The target is a response regulatory domain from a protein of unclassified Candidatus Omnitrophota, a bacterial lineage. Domains of this family typically act as signalling switches controlled by phosphorylation. The binder is a nanobody, a single antibody domain of 121 residues. Structures and outcomes alike are computed, from models and interface scores, and nothing here has been measured in an experiment.

Target sequence: MNTEHVVHHRKKRILAVDDDGLVRRSLEILLREAGYDPTVASNGQEALGFLVQRHFDLLITDIRMPGMDGLQVIQAVRQYCHEMKKQPIPEIVLTAYNDEQVRQSAIRLGVREFLLKPFKVDEFLKVLDRNLSR
Starting nanobody: QVQLQESGGGLVQAGGSLRLSCAASGRTSSIGLTGWFRQAPGTEREFVAAIFRKSGITYYADSVKGRFTISIDKAKNTVYLQMNSLKPEDTAVYYCAANTPDDDGEYYVYWGQGTQVTVSS

This is the structural model for those sequences.
Amino acid sequence: MNTEHVVHHRKKRILAVDDDGLVRRSLEILLREAGYDPTVASNGQEALGFLVQRHFDLLITDIRMPGMDGLQVIQAVRQYCHEMKKQPIPEIVLTAYNDEQVRQSAIRLGVREFLLKPFKVDEFLKVLDRNLSR
Amino acid sequence: QVQLQESGGGLVQAGGSLRLSCAASGRTSSIGLTGWFRQAPGTEREFVAAIFRKSGITYYADSVKGRFTISIDKAKNTVYLQMNSLKPEDTAVYYCAANTPDDDGEYYVYWGQGTQVTVSS
Repeated sequence: MNTEHVVHHRKKRILAVDDDGLVRRSLEILLREAGYDPTVASNGQEALGFLVQRHFDLLITDIRMPGMDGLQVIQAVRQYCHEMKKQPIPEIVLTAYNDEQVRQSAIRLGVREFLLKPFKVDEFLKVLDRNLSR
Repeated sequence: QVQLQESGGGLVQAGGSLRLSCAASGRTSSIGLTGWFRQAPGTEREFVAAIFRKSGITYYADSVKGRFTISIDKAKNTVYLQMNSLKPEDTAVYYCAANTPDDDGEYYVYWGQGTQVTVSS
């Protein structure tokens, strides 16, 4: 395979939203070590502020957050993509074992990817790879 | 393809107001998002506010929320930044910038020349 004409591509940029500081730090470390460019936000409003400043290739969000919740973040990102005539970006919802109502709400919204907290690293990396390998 | 020109900068006392204009020419219907950025000497350029052309939805940096208002006049192809309750720390060169659908790499690809805002105490 001749790679000399491959444009030097930028790292995939991931927006990750979670109000738990330990989760944010874990996501940031794991994403960076896997070769991604993470931006972490502690709430939905901060996440939207990043959204209008730079391009993102994937959204990871917790749902249960004070103020703007993760479903509202997902809807705002989808509206952003629609306004900019961009393809929708993949979404991964973080959930706990006992959050079936949250999972069902996200499924009704059309979310297809879920990760359980606490993270299994190998599962996390597999989900990222299948949503960003294109 | 798109050209942007800022105007409306100047010297103002703290507590005062200014309105900046960003006039767009060229293929202006291709603009999806217009933003204002600012840069003080010795600092990195920082985001101030943005507006979607079609929907009119707006976003603001925390430092200017409640004091600045971004708006658009589609007929004039002009985006405004109304700056109220100005503080000395708002002193900077203000740039407007635009993004179009399908832009790659750099998010804001069209930039104006900048307009100086100076807020004296």

Numbering runs sequentially along each chain, so it may differ from antibody schemes. The target site is built mainly from two helical stretches. One carries Gln45, Glu46, Leu48, Gly49, Val52 and Gln53; the other carries Gln79, Tyr80, Glu83 and Met84. Arg13, on a strand, and Arg10 and Lys85, in loops, lie at the edges. The surface is therefore mixed: greasy at Leu48, Val52 and Met84, acidic at Glu46 and Glu83, basic at the rim.

In the starting model, binder Phe47 and Tyr59 cover Val52, with Gln53 and Leu48 beside it. From CDR2, Phe52 lies on Tyr80, Glu83 and Met84, Ser55 hydrogen-bonds to Glu83, and Ile57 sits on Gln79. From CDR3, Asn99 and Pro101 meet Met84, while Tyr107 and Tyr108 reach the Val52 and Gln53 region.

The first trial makes S55N + Y107D. Ser55 holds a hydrogen bond to target Glu83; Tyr107 spreads over Val52, Gln53, Arg54, His55 and Tyr80, with a hydrogen bond to Tyr80. Can a longer polar group and a small acid take over? Computed binding goes down, and the model no longer settles on a trustworthy pose. Aspartate lacks tyrosine's broad aromatic surface, which may matter, but the two mutations cannot be separated here.

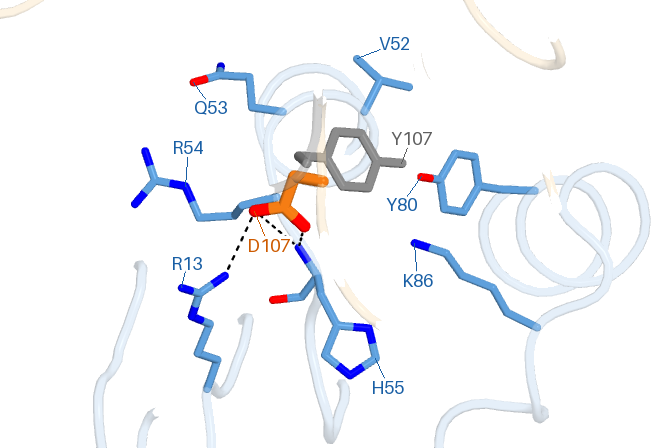
Close-up of Y107D, with the old side chain gray, the new one orange and target residues including Val52, Gln53, His55 and Tyr80 blue. The close-ups each come from a single predicted structure, whose polar contacts are dashed; the text counts only contacts that most of the models share.

Next comes L33R + D102E. Leu33, in CDR1, only grazes target Val52 and Met84, and Asp102, in CDR3, has no lasting contact. What happens when the first becomes a long cation and the second a slightly longer acid? The modelled interface deteriorates, again without a reliable pose to read contacts from. A charge facing two nonpolar residues is a plausible cause, though this pair alone does not prove it.

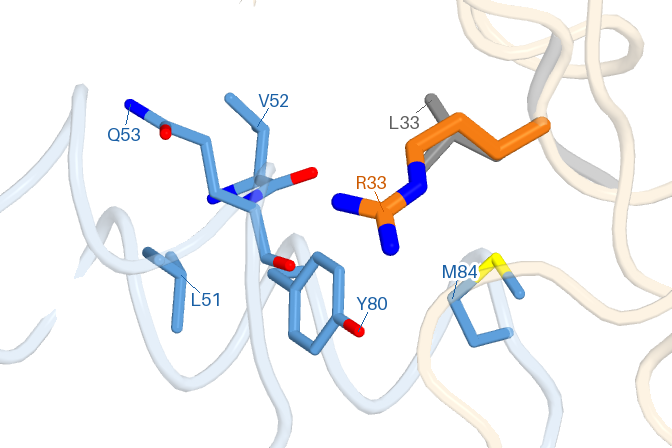
Close-up of L33R, laid onto the earlier design's pose, near target Val52, Tyr80 and Met84.

Would a smaller, still nonpolar residue be tolerated at 33? G32A + L33A tests this while adding a methyl group at Gly32, which lightly touches Met84. Computed binding goes down relative to the best design so far, still the starting one. No dependable new contacts emerge. Alanine offers less nonpolar surface than leucine, a possible reason, but the neighbouring mutation clouds the reading.

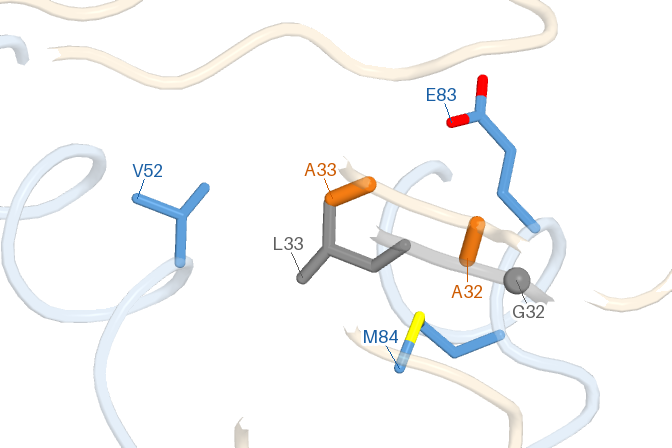
Close-up of G32A + L33A, near target Val52, Glu83 and Met84.

Now L33E stands alone, putting an acid where leucine brushes Val52 and Met84. Does a negative charge fare any differently from a positive one? It does not: the modelled interface deteriorates and the predicted pose is uncertain. The likely problem is a charged group set against nonpolar neighbours.

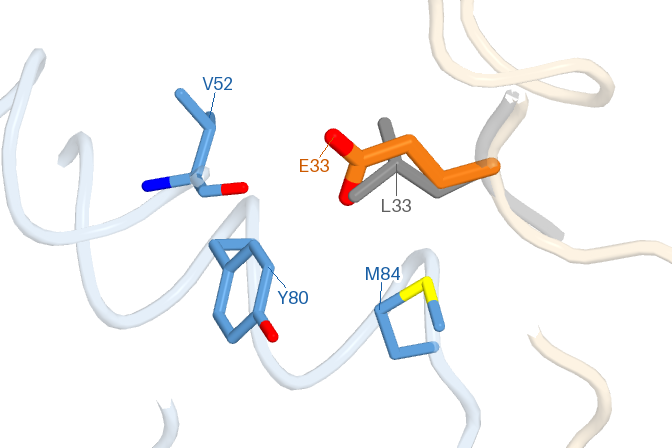
Close-up of L33E, laid onto the earlier design's pose, near target Val52, Tyr80 and Met84.

What does L33A do without its companion at 32? The same leucine, with the same light contacts to Val52 and Met84, is cut back to a single methyl group. Computed binding goes down, so the loss does not depend on G32A. The model gives no firm contacts for Ala33; lost side-chain size is the simplest inference.

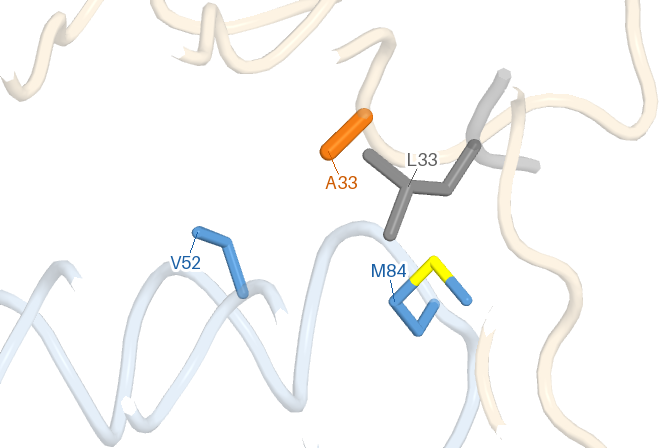
Close-up of L33A, near target Val52 and Met84.

L33E + N99R changes two loops at once. Leu33 skims Val52 and Met84, and Asn99, in CDR3, lies against Met84. Might a new cation at 99 make up for the acid at 33? The modelled interface deteriorates, and no pose earns confidence. Both mutations bring charge near Met84, which probably does not help, but N99R's own share stays unknown.

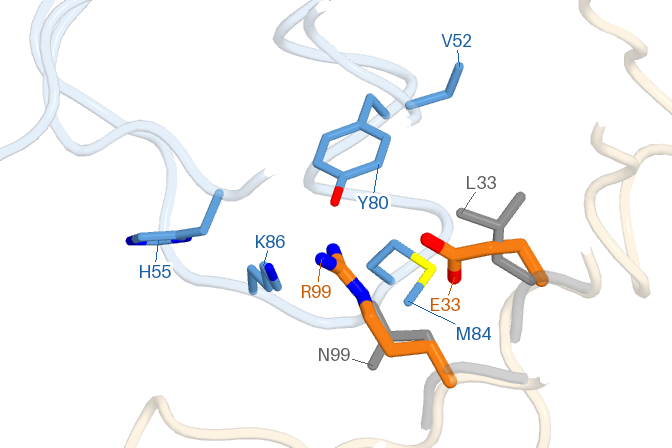
Close-up of L33E + N99R, laid onto the earlier design's pose, near target Val52, His55, Tyr80 and Met84.

L33R returns by itself, with Asp102 left alone. Was the earlier loss due only to the pairing? No: computed binding goes down here too, and the contacts remain unresolved. Arginine is long enough to reach beyond Val52 and Met84, yet its charge seems a poor match for them.

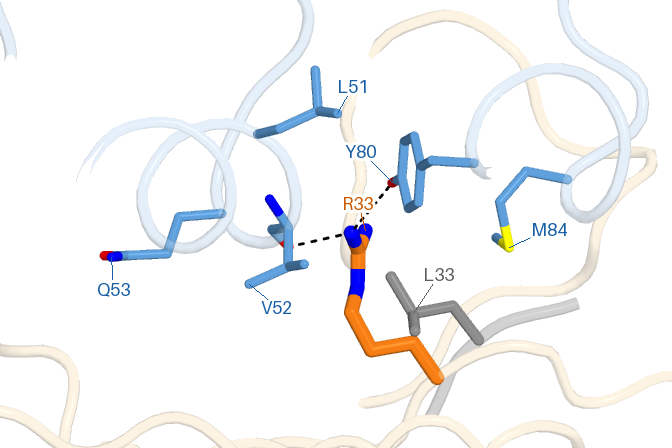
Close-up of L33R, near target Leu51, Val52, Gln53, Tyr80 and Met84.

At Ser55, whose hydrogen bond to Glu83 is its main contribution, S55Y swaps a small hydroxyl-bearing side chain for a large one that also carries a hydroxyl. Is the hydroxyl enough? Apparently not, as the modelled interface deteriorates and the pose becomes unreliable. Since tyrosine can still hydrogen-bond, its bulk is the likelier difficulty.

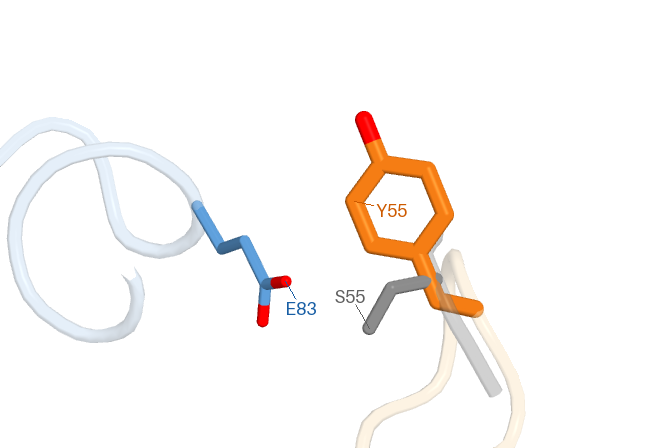
Close-up of S55Y, near target Glu83.

N99W trades a modest polar side chain, resting on Met84, for the largest aromatic one. Does more surface against a greasy methionine pay off? Computed binding goes down, with no settled pose to show where the tryptophan goes. It may simply be too large for the space, an inference the model cannot confirm.

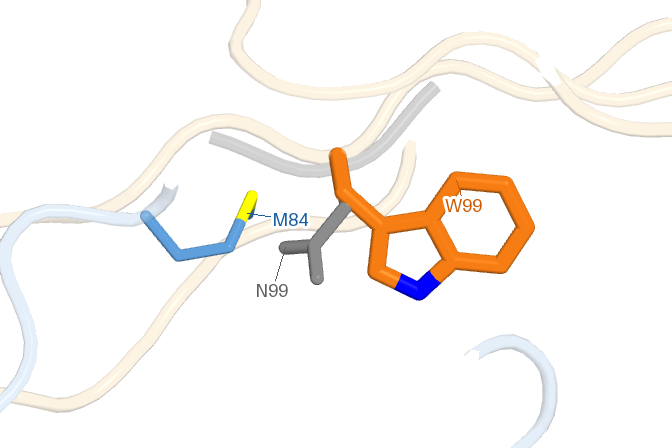
Close-up of N99W, laid onto the earlier design's pose, near target Met84.

F52P removes a big aromatic ring from CDR2. Phe52 covers Tyr80, Glu83 and Met84, so what is left once it is gone? The modelled interface improves by a wide margin, and F52P is carried forward into a new best design. Yet Pro52 meets only Glu83, and Asn99 loses its contact with Met84. The contacts do not explain the gain.

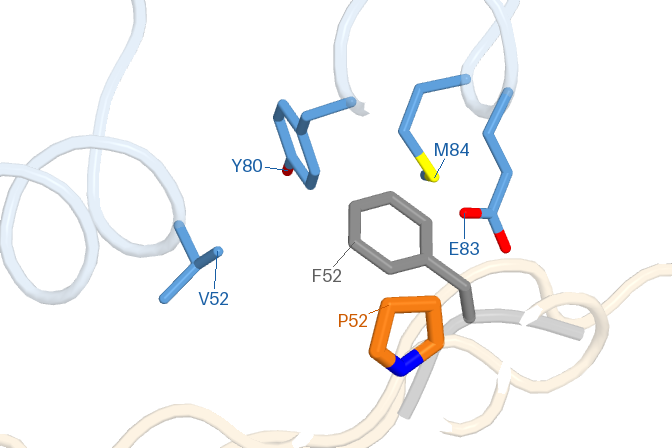
Close-up of F52P, near target Val52, Tyr80, Glu83 and Met84.

Starting from that design, P52L + Y107G restores a larger nonpolar side chain at 52 and strips the one at 107. Pro52 touches Glu83, whereas Tyr107 covers Val52, Gln53, Arg54 and His55 and hydrogen-bonds to Tyr80. Can the first change offset the second? Computed binding goes up greatly, and both mutations are kept. Leu52 now lies on Tyr80, Glu83 and Met84, while Gly107 merely brushes Gln53. Elsewhere Leu33 gains Val52, Ile57 gains Gln79, and Lys54 gains a backbone hydrogen bond to Glu83; Ala50 loses Val52. Leucine's nonpolar bulk probably contributes, but the credit cannot be divided between the two.

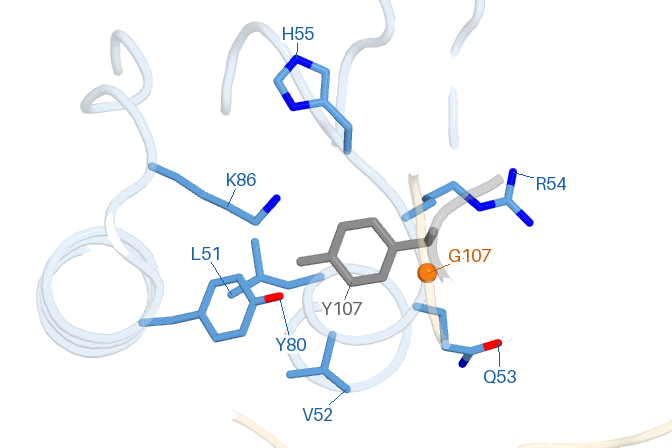
Close-up of Y107G, near target Leu51, Val52, Gln53, Arg54, His55 and Tyr80.

K54D reverses a charge right beside Glu83. Lys54 rests against that glutamate and hydrogen-bonds to it through its own backbone. Does an acid next to an acid spoil the site? Computed binding holds about level, so the best design so far keeps Lys54. Asp54 retains the contact and the backbone hydrogen bond but places like charges close together. The surviving backbone bond, which does not need the lysine side chain, may cushion the change.

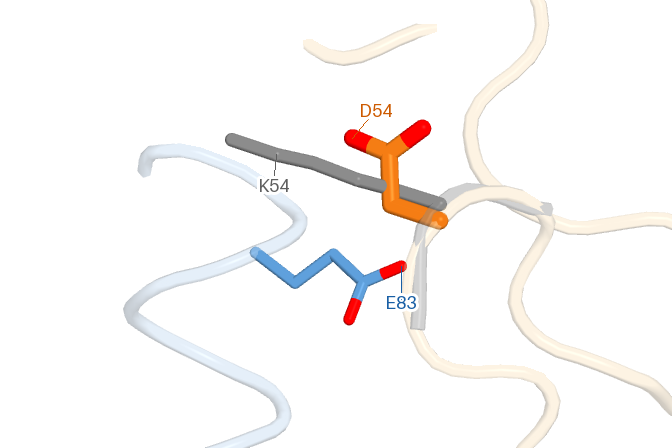
Close-up of K54D, near target Glu83.

With Glu83 so close, would a cation be better at 55? In S55K, the serine being replaced hydrogen-bonds to Glu83 through both backbone and side chain. The modelled interface deteriorates, and the serine stays. Lys55 still lies against Glu83, but both of those hydrogen bonds vanish, as does the one from Lys54's backbone. Opposite charge apparently does not repay the loss of these bonds.

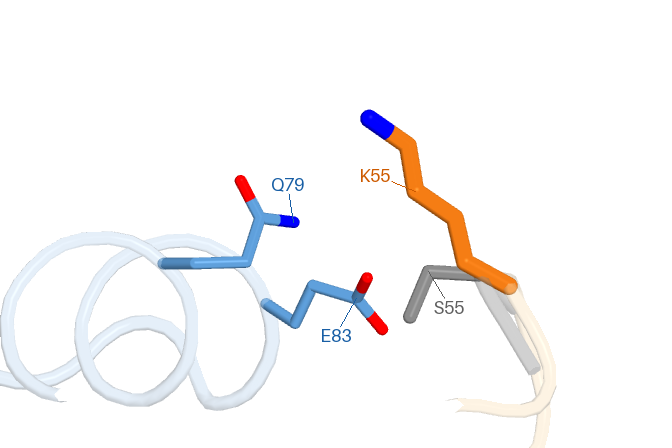
Close-up of S55K, near target Gln79 and Glu83.

S55G asks how much the serine side chain matters by deleting it. Is the backbone bond to Glu83 sufficient alone? Computed binding goes down. Gly55 keeps its backbone hydrogen bond, but the side-chain bond is necessarily gone, and Lys54 loses its contacts with Glu83 as well. The missing hydroxyl is a reasonable part of the explanation.

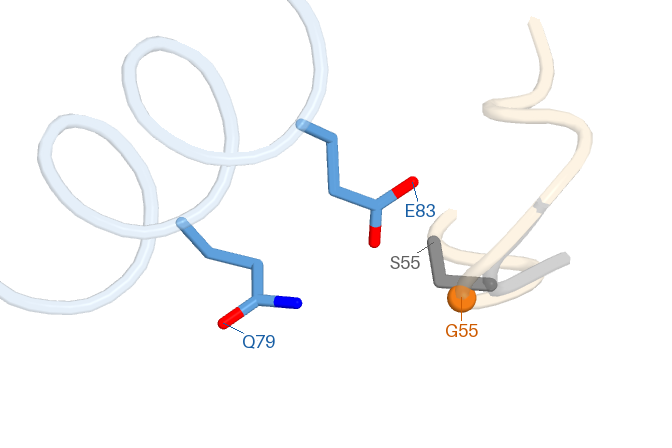
Close-up of S55G, near target Gln79 and Glu83.

G32V + P101L adds nonpolar bulk in two loops. Gly32 barely meets Met84; Pro101 lies on Met84 and Lys85. Do two greasier side chains improve the fit? Computed binding is essentially unchanged, so neither mutation is adopted. Val32 now rests on Met84, but Leu101 keeps only Lys85, and Leu33 loses Val52. The new contact seems to come at the expense of old ones.

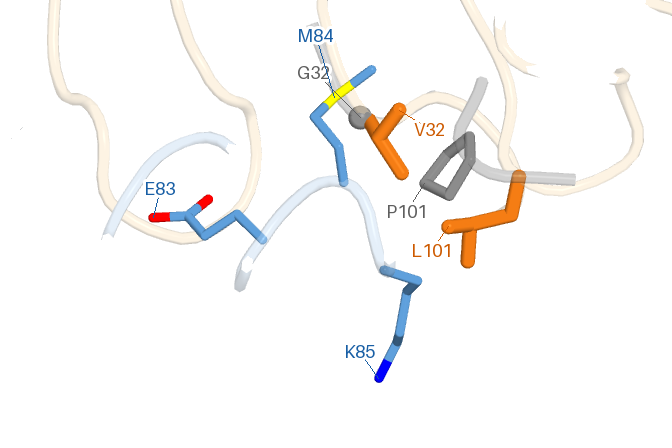
Close-up of G32V + P101L, near target Glu83, Met84 and Lys85.

What if P101L is made alone, with Gly32 untouched? Proline's contacts with Met84 and Lys85 are the ones at stake. The modelled interface improves, and P101L joins the best design so far. Leu101 keeps both contacts, although Phe47 loses Gly49 and Lys65 loses Gln45. Leucine's flexible nonpolar side chain may suit Met84 better. Set beside the previous trial, this result suggests that G32V cancels the benefit.

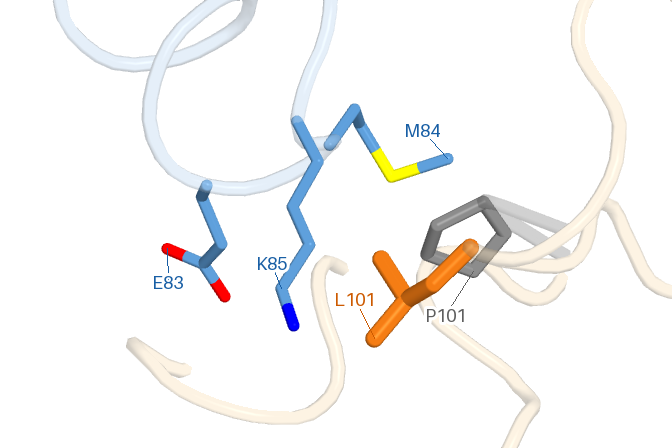
Close-up of P101L, near target Glu83, Met84 and Lys85.

G32S + A50H places polar groups near the centre of the site. Gly32 lightly touches Met84, and Ala50, in CDR2, lightly touches Val52. Is there room for a hydroxyl and an imidazole ring? The modelled interface deteriorates severely, and no credible pose remains. Added size and polarity beside nonpolar residues may both hurt, but the two mutations are not separated.

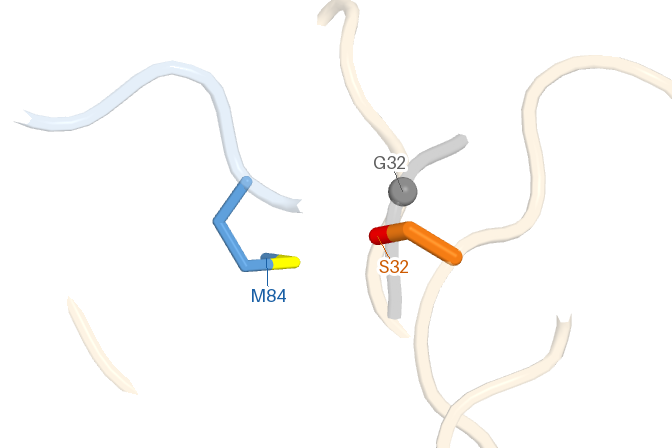
Close-up of G32S, near target Met84.

The best design overall therefore carries F52L + P101L + Y107G relative to the start, and its computed binding is far better.

Final nanobody: QVQLQESGGGLVQAGGSLRLSCAASGRTSSIGLTGWFRQAPGTEREFVAAILRKSGITYYADSVKGRFTISIDKAKNTVYLQMNSLKPEDTAVYYCAANTLDDDGEGYVYWGQGTQVTVSS

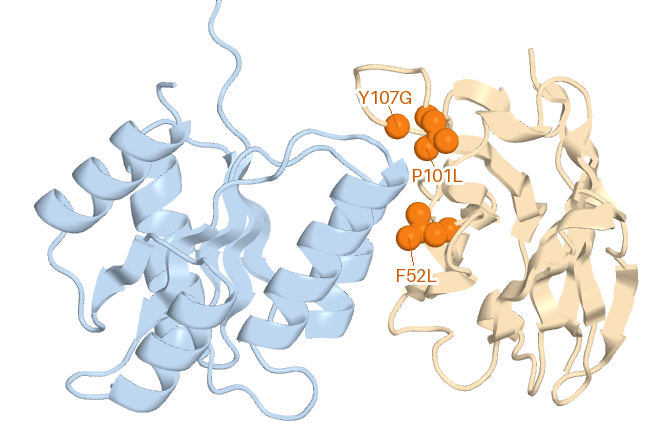
The whole final complex, with the target pale blue, the binder pale orange and the side chains that differ from the start shown as orange spheres.

What does this target want from a binder? The predictions favor a nonpolar centre over Val52 and Met84. Leu33 is the clearest case: alanine, glutamate and arginine each lower computed binding there on their own. Leu52, over Tyr80, Glu83 and Met84, and Leu101, over Met84 and Lys85, extend that surface. Leu101 is supported by a trial of its own; Leu52 arrived with Y107G, so its share is uncertain, as is the benefit of glycine at 107. Phe47 and Tyr59 complete the cover around Val52, though neither was varied.

Beside this centre, Glu83 favors a small hydrogen-bonding residue. Ser55 outperforms glycine, lysine and tyrosine in the predictions, while position 54 accepts lysine or aspartate about equally, perhaps because its backbone makes the hydrogen bond. At the edges, Glu106 forms a modelled salt bridge with Arg13, and the side chain of Tyr108 hydrogen-bonds to the backbone of Val52.

The predictions advise against charge at 33, bulk at 55 and tryptophan at 99. They also favor leaving Gly32 small, with valine there appearing to cost what P101L gains; the evidence against alanine and serine comes only from paired mutations. One possible weakness remains: binder Asp62 sits near target Glu46, where like charges may repel.